# Shaping an antibody against a helix-turn-helix regulator

How can a binder grip a surface where charged, polar and oily side chains lie close together? Covering an oily patch is usually favorable, but a polar group that loses its water needs a new partner. This is the problem posed by a site on a helix-turn-helix transcriptional regulator from Candidatus Competibacteraceae bacterium.

The target sequence is: MSDDVGHAIVIRRAILKMTQADLARRVGVTRNYISMIETGERPLTDDLLQKISAALGCKPEELTKWQQVA

The starting binder is an antibody Fv with heavy and light variable domains: VH: QVQLVQSGAEVKKPGASVKVSCKASGYNFTDGYMVWVRQAPGQGLEWMGDLLVFFDEAFYSENFKGRVTMTRDTSTSTVYMELSSLRSEDTAVYYCARLDPDYGALDHWGQGTLVTVSS VL: DIQMTQSPSSLSASVGDRVTITCQASQDIENELSWYQQKPGKAPKLLIYYASNLADGVPSRFSGSGSGQDYTLTISSLQPEDFATYYCLQSYDHPYTFGQGTKLEIK

Computed backbone of the complex, before any changes:
Amino acid sequence: MSDDVGHAIVIRRAILKMTQADLARRVGVTRNYISMIETGERPLTDDLLQKISAALGCKPEELTKWQQVA
Amino acid sequence: QVQLVQSGAEVKKPGASVKVSCKASGYNFTDGYMVWVRQAPGQGLEWMGDLLVFFDEAFYSENFKGRVTMTRDTSTSTVYMELSSLRSEDTAVYYCARLDPDYGALDHWGQGTLVTVSS
Amino acid sequence: DIQMTQSPSSLSASVGDRVTITCQASQDIENELSWYQQKPGKAPKLLIYYASNLADGVPSRFSGSGSGQDYTLTISSLQPEDFATYYCLQSYDHPYTFGQGTKLEIK
């Protein structure tokens, strides 16, 4: 698994000092749903990726390609 | 103001399917989740699943082993719950309820739909 | 799965009594707990959300408290219209789970 979008979200939230609940509120979903995305328990859809990246102030590819070289 | 109006009572035989509708009004239909909860006669409340309406994304209780499907029709502001392979223990009142994603609370409920499964 | 243990399963009390009902979660649910009242033949009605916030239109005699695993619904002065079954719900993690209910009978 060369791309870990959930891990990228966790890192980006931490830099912005945002909780899961803070991100969830900006996107209009439950904290539980954000948690499932971050752990990989639930796949991230293209539409949700757009809303999450906007809430984090980044481009979608900054999330999907976060760990490509790690 | 917020109203959730469900379809009428149903009588079914074992092995059939039932599809219950829940029509929403008084708010932006695509905001938040629609949740389905059932209550067998004389029993407590059971979460069946929820639908994140905007994204058309459902989360189902494993207790139904894939027998439940939740869908929506944005043109009519209606959510549907279909339960297949009905058994006698599926006799219950089925409720839809709106979930506030900030607090996880079911703040508005439909009136309930009695589904009776009898041979 | 998170189990919700609600107690007591039933109780009788007089008008004017102070009544408490408890829910215990099998793990920390970070206040993602709500309380509902259900009268016979009716849909449940939200009373308390996020452990302690009173829902709109709910009488101030209802209050919620608790944190972590232990949560309490209190009715400070019981009224005749409070005859009902009460449920808690955890919405912290799927599957969402209700307590088994508390039937409150008024003498």
């Amino acid at each position: 698994m060369s791309d870990d979008v959930g891990h990228a979200i966790v890192i980006r939230r931490a830099i912005l000092k945002m909780t899961q609940a803070d991100l969830a509120r900006r996107v209009g979903v439950t904290r539980n749903y954000i948690s499932m995305i971050e752990t990989g328990e639930r796949p991230l859809t293209d539409d949700l990726l757009q809303k999450i990246s906007a809430a984090l102030g980044c481009k979608p590819e900054e999330l999907t390609k976060w760990q490509q070289v790690a | 103001q917020v109203q959730l109006v469900q379809s009428g009572a149903e009588v079914k035989k074992p092995g059939a399917s039932v599809k219950v509708s829940c029509k929403a009004s008084g708010y932006n239909f695509t905001d938040g989740y629609m949740v389905w909860v059932r209550q067998a006669p004389g029993q407590g409340l059971e979460w069946m699943g929820d639908l994140l309406v905007f994204f058309d994304e459902a989360f189902y209780s494993e207790n139904f082993k894939g027998r439940v499907t939740m869908t929506r029709d944005t043109s009519t502001s209606t959510v549907y719950m279909e339960l297949s392979s009905l058994r006698s223990e599926d006799t219950a009142v089925y409720y839809c309820a709106r979930l506030d994603p900030d607090y996880g609370a079911l703040d508005h409920w439909g009136q309930g739909t009695l589904v009776t499964v009898s041979s | 799965d998170i189990q919700m243990t609600q107690s007591p399963s039933s109780l009788s009390a007089s008008v004017g009594d102070r009544v408490t009902i408890t829910c215990q979660a099998s793990q920390d649910i970070e206040n993602e707990l709500s309380w509902y009242q259900q009268k016979p033949g009716k849909a449940p009605k939200l009373l308390i959300y996020y452990a302690s916030n009173l829902a709109d239109g709910v009488p101030s005699r209802f209050s919620g408290s608790g944190s972590g695993q232990d949560y309490t619904l209190t009715i400070s002065s019981l009224q005749p219209e409070d005859f009902a079954t009460y449920y808690c719900l955890q919405s912290y993690d799927h599957p969402y789970t209700f307590g088994q209910g508390t039937k409150l009978e008024i003498k």

Every structure and binding outcome here is computed rather than measured. Residues are numbered sequentially along each chain, not by an antibody numbering scheme. Each mutant is made from the best design so far and compared with it.

## Heavy CDR-H2 beside target Tyr33 and Arg42

Heavy Glu57 forms a salt bridge with target Arg42, hydrogen-bonds to target Tyr33 and rests against both. What happens when heavy E57Y puts an aromatic ring there?

The mutant is predicted to bind far worse than the starting design. It has no reliable modelled pose, so its new contacts are unknown. Tyrosine can hydrogen-bond, but it is bulky and neutral, and losing the charge that pairs with the arginine is a likely cost.

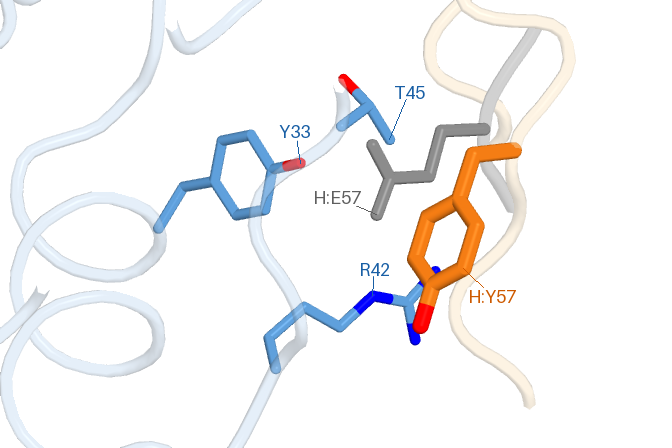
Heavy E57Y is laid onto the earlier design's pose, with the old side chain gray, the new one orange and target Tyr33, Arg42 and Thr45 blue. The close-ups each come from a single predicted structure, whose polar contacts are dashed; some don't hold up in repeat predictions, and the text doesn't count them.

## The CDR3 loops along target Thr30, Arg31 and Asn32

Light Tyr92, in CDR-L3, lies against target Arg31 and also makes a backbone hydrogen bond to it. Does light Y92F, which removes only the hydroxyl, make a difference?

The edit is predicted to impair binding, and no dependable pose emerges. Phenylalanine retains both the ring and the backbone, so the original contacts do not readily explain the loss.

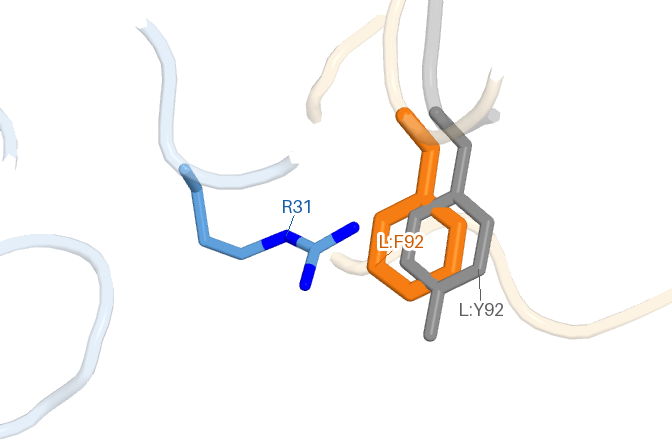
Light Y92F is shown beside target Arg31.

Farther along this loop, light Tyr96 only grazes target Thr30 and Asn32. How does light Y96R fare?

By the score it is far inferior, and its placement is uncertain. A positive charge may be unwelcome so near target Arg31, or the ring may support the antibody's own loops.

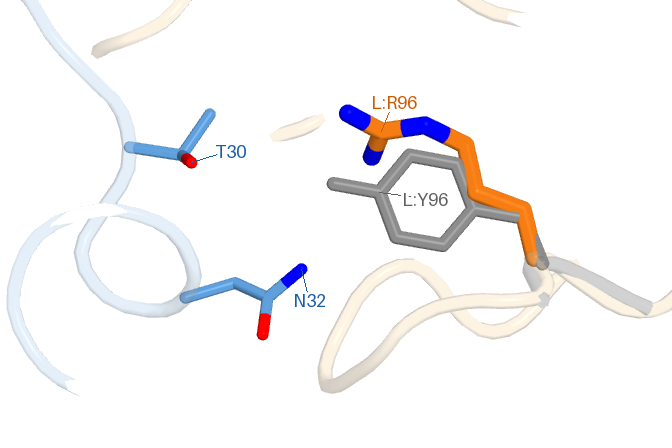
Light Y96R is overlaid on the earlier pose with target Thr30 and Asn32.

Light Y92D replaces the ring lying against target Arg31 with a short acidic side chain. What comes of exchanging packing for an opposite charge?

Predicted binding is much worse, with no trustworthy pose in which to look for a salt bridge. Aspartate fares worse than phenylalanine here, suggesting that the ring supplies something that charge does not replace.

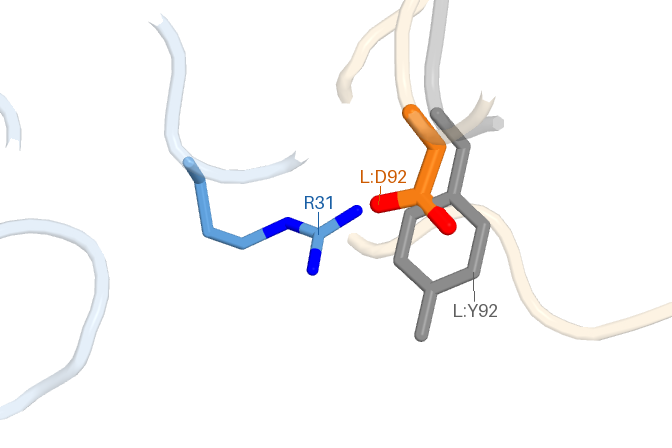
Light Y92D is overlaid on the earlier pose next to target Arg31.

In CDR-H3, heavy Leu99 makes only marginal contact with target Thr30. What does heavy L99I, a switch between isomers, do?

It is predicted to impair binding severely, and the complex cannot be modelled with confidence. So faint a contact hardly explains this. Isoleucine branches closer to the backbone, which might disturb the loop's shape.

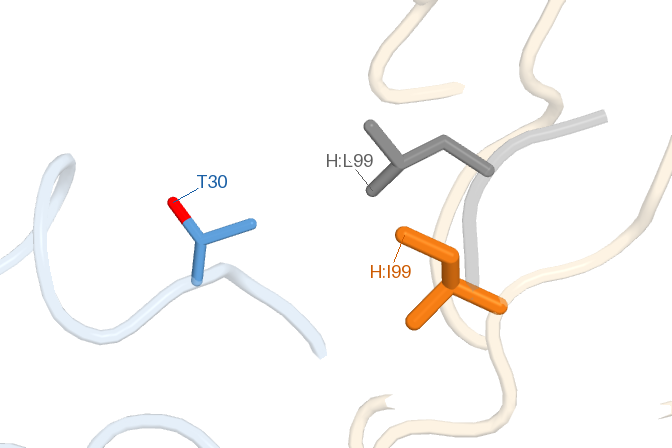
Heavy L99I is shown with target Thr30.

## CDR-H2 and CDR-L3 at the helix bearing target Asn32 and Tyr33

Heavy E57F puts a nonpolar ring in place of the glutamate that bonds with target Tyr33 and Arg42. How does the interface respond?

This mutant is far inferior by the score and yields no reliable pose. Both rings tried here do badly, with or without a hydroxyl, which points to a need for the carboxylate or a lack of room for an aromatic group.

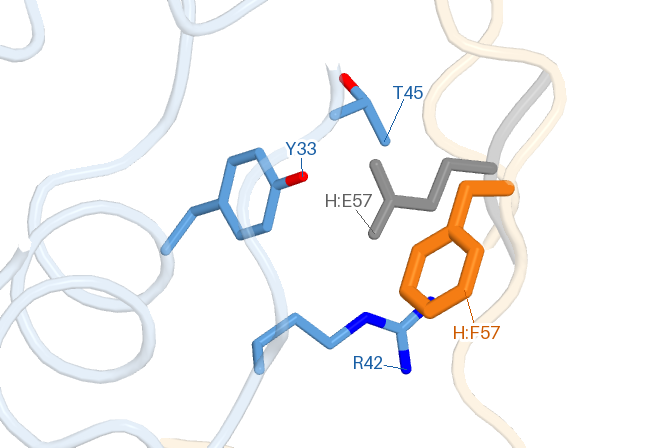
Heavy E57F is overlaid on the earlier pose among target Tyr33, Arg42 and Thr45.

Light His94, in CDR-L3, hydrogen-bonds to target Asn32. What follows from light H94L?

The mutant is predicted to bind much worse, and its contacts cannot be assigned. Leucine has neither histidine's polar atoms nor its flat ring, and either absence could matter.

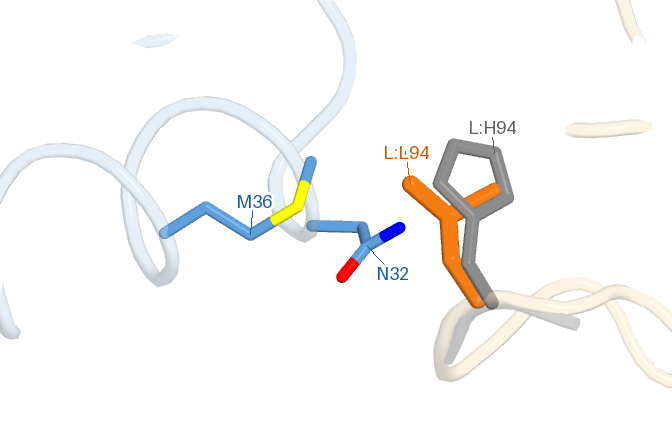
Light H94L is overlaid on the earlier pose near target Asn32 and Met36.

## The heavy chain around the target's Gly28 to Thr30 loop

Heavy L99T places a smaller, polar residue where leucine brushes target Thr30. What is the effect?

The edit is predicted to impair binding greatly, leaving the pose unresolved. Threonine shares isoleucine's branching next to the backbone, so a change in CDR-H3 shape is again plausible.

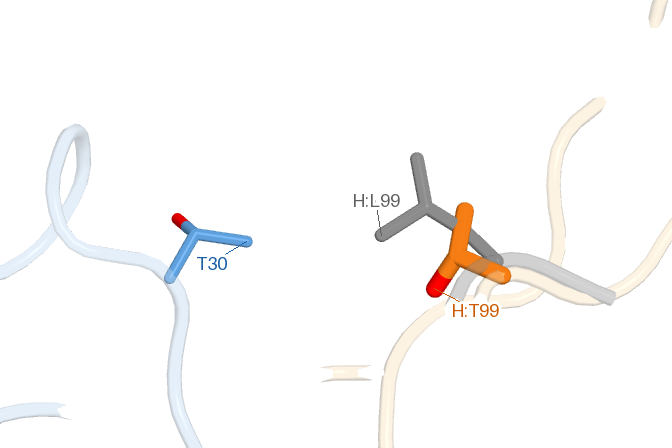
Heavy L99T is overlaid on the earlier pose beside target Thr30.

Heavy Tyr33, in CDR-H1, sits against target Val29 and Thr30 and hydrogen-bonds to both the backbone and the side chain of that threonine. How does heavy Y33F compare?

It is far inferior by the score, with no dependable pose. Phenylalanine keeps the ring but cannot make side-chain hydrogen bonds, so the hydroxyl probably helps anchor this target loop.

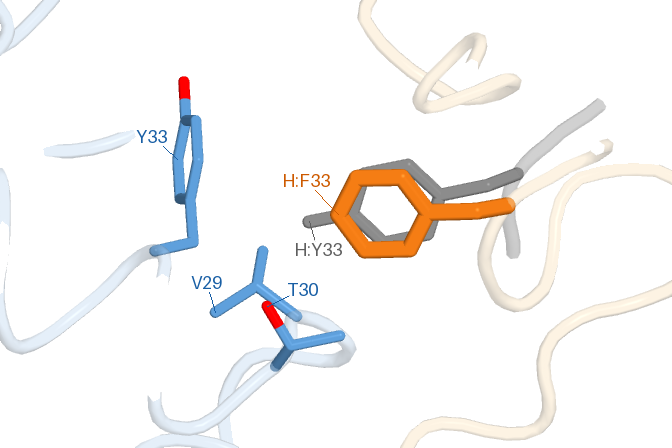
Heavy Y33F is shown with target Val29, Thr30 and Tyr33.

Heavy Leu52, in CDR-H2, nestles against target Val29 and Tyr33. What happens when heavy L52F enlarges this hydrophobic side chain?

Binding is predicted to be far worse, and the mutant cannot be placed reliably. The chemistry stays nonpolar, so shape is the likelier cause: a rigid ring may not fit the space that leucine fills.

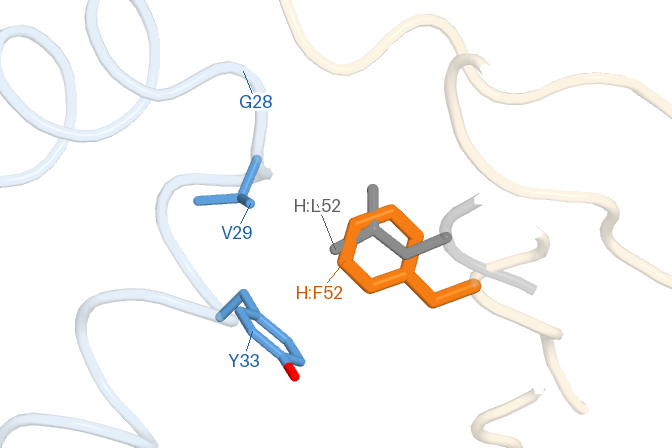
Heavy L52F is shown near target Gly28, Val29 and Tyr33.

Heavy Pro101, in CDR-H3, lies along target Gly28, Val29 and Thr30. What does heavy P101Y bring?

The mutant is predicted to bind worse, and its pose is uncertain. Proline is compact and restricts the backbone, which may let the two loops approach more closely than tyrosine allows.

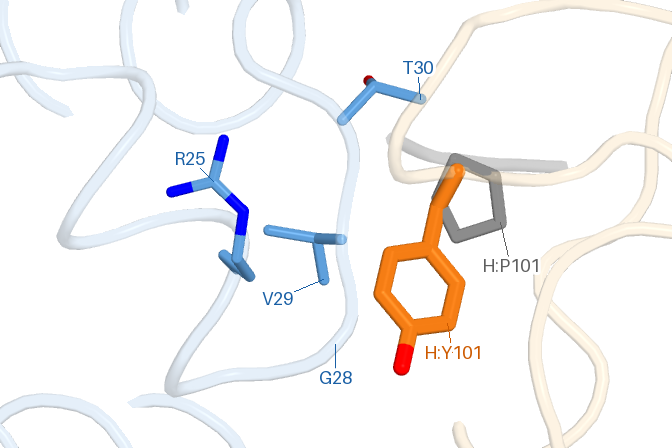
Heavy P101Y is shown with target Arg25, Gly28, Val29 and Thr30.

## The CDR3 loops near target Asn32 and Thr30

Light H94I swaps the histidine that bonds to target Asn32 for a branched hydrocarbon. Where does that leave the design?

The score puts it far below the best design so far, and no credible pose is found. Isoleucine and leucine give similar results, suggesting that aliphatic side chains suit this position poorly wherever they branch.

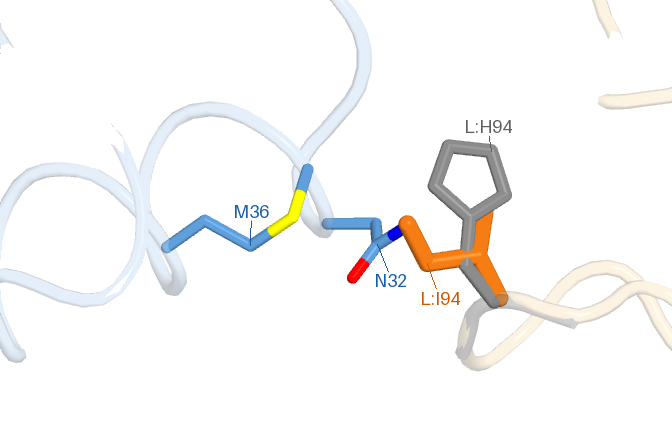
Light H94I is overlaid on the earlier pose with target Asn32 and Met36.

Heavy L99Y introduces a large ring where leucine just reaches target Thr30. How does this mutant do?

It is inferior by the score, though less so than the isoleucine and threonine mutants, and it too lacks a reliable pose. Tyrosine, like leucine, is unbranched at its first side-chain carbon, so the loop may tolerate bulk more easily than branching there.

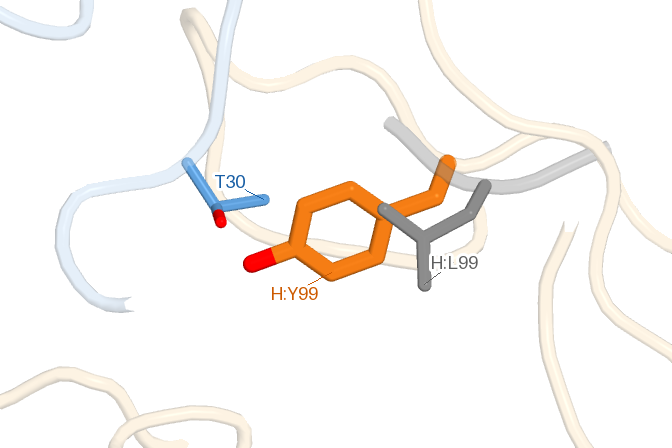
Heavy L99Y is shown beside target Thr30.

## CDR-H2 against the helix bearing target Lys51

Heavy Phe55 leans on target Asp47, Leu48 and Lys51. What results from heavy F55P?

Predicted binding is about the same, and the starting design remains the best design so far. Proline still meets target Asp47 and Leu48 but no longer reaches Lys51. Heavy Glu57 also loses its hydrogen bond to target Tyr33 and its packing against target Tyr33 and Arg42. These losses leave the even result unexplained, although proline might compensate by stiffening the loop.

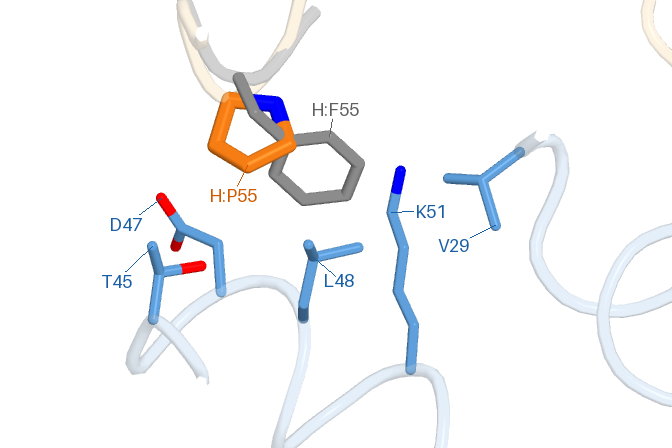
Heavy F55P is shown with target residues including Asp47, Leu48 and Lys51.

Next door, heavy Phe54 rests against target Lys51. What happens when heavy F54E trades that ring for an acid?

The edit is predicted to improve binding and is carried forward. Heavy Glu54 forms a salt bridge with target Lys51. The ring's only partner was this lysine, and a complementary charge probably suits it better than a hydrophobic surface does.

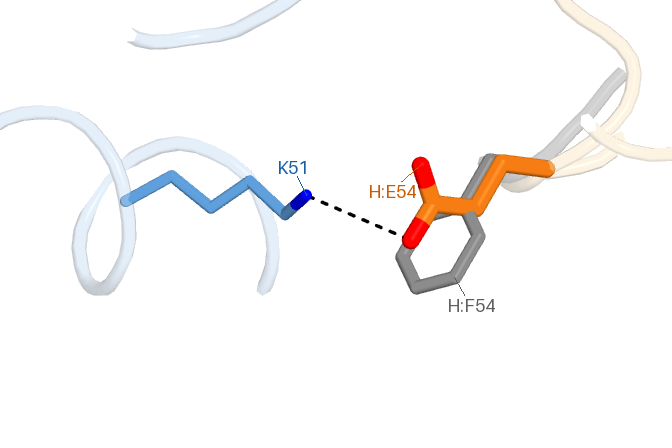
Heavy F54E is shown beside target Lys51.

## CDR-L3 near target Asn32 and Met36

In the best design so far, which now carries heavy F54E, light His94 only skims target Asn32 and Met36. How does light H94Y fare?

This mutant is predicted to bind better, and the edit is kept. Light Tyr94 settles against target Met36. Elsewhere, heavy Glu57 gains a hydrogen bond to target Thr45, and light Glu32 gains packing against target Arg31. Target Arg42 loses its packing with heavy Glu57 and its backbone hydrogen bond with heavy Ala58, while heavy Phe59 parts from target Tyr33.

Aromatic rings pair well with methionine, which may explain why tyrosine helps where leucine and isoleucine do not. The inference is tentative, since several contacts shift together and the aliphatic mutants lack heavy F54E.

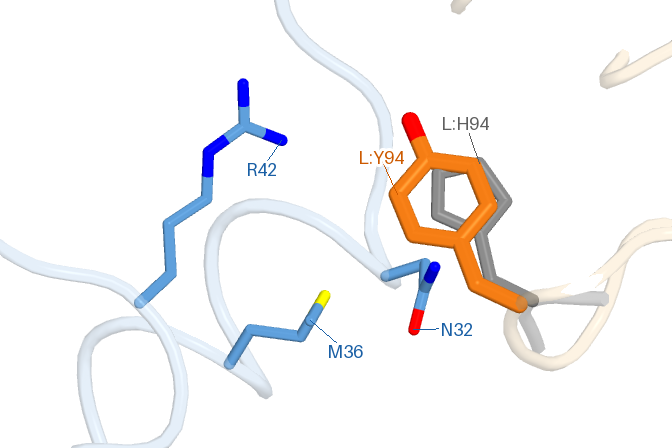
Light H94Y is shown with target Asn32, Met36 and Arg42.

## The whole interface

The best design overall is heavy F54E + light H94Y. It is predicted to bind far better than the start, and its interface is modelled with confidence.

Its sequence is: VH: QVQLVQSGAEVKKPGASVKVSCKASGYNFTDGYMVWVRQAPGQGLEWMGDLLVEFDEAFYSENFKGRVTMTRDTSTSTVYMELSSLRSEDTAVYYCARLDPDYGALDHWGQGTLVTVSS VL: DIQMTQSPSSLSASVGDRVTITCQASQDIENELSWYQQKPGKAPKLLIYYASNLADGVPSRFSGSGSGQDYTLTISSLQPEDFATYYCLQSYDYPYTFGQGTKLEIK

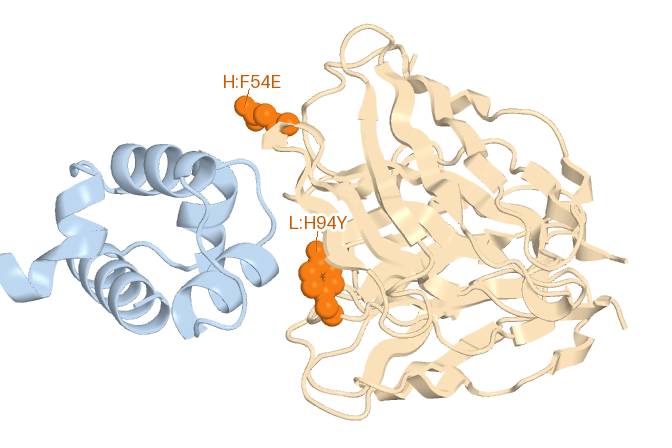
The final complex is shown with the target pale blue, the binder pale orange and the side chains from heavy F54E + light H94Y as orange spheres.

What does this target want from a binder? The predictions favor acids facing its basic residues: heavy Glu54 at target Lys51 and heavy Glu57 at target Arg42. Heavy Asp102 and light Glu32 likewise pair with target Arg25 and Arg31, respectively, though neither is tested by an edit.

Around the target's Gly28 to Thr30 loop, they favor a close fit from heavy Tyr33 with its hydroxyl, heavy Leu52 and compact heavy Pro101. Tyrosine is preferred at light 92, against target Arg31, and at light 94, against target Met36. Heavy 55 accepts either phenylalanine or proline against target Asp47 and Leu48.

The predictions argue against aromatic rings at heavy 52, 57 and 101, aliphatic side chains at light 94, and trading light Tyr92 for aspartate merely because an arginine is near. They also favor keeping heavy Leu99 and light Tyr96, which hardly meet the target but may hold the binding loops in shape.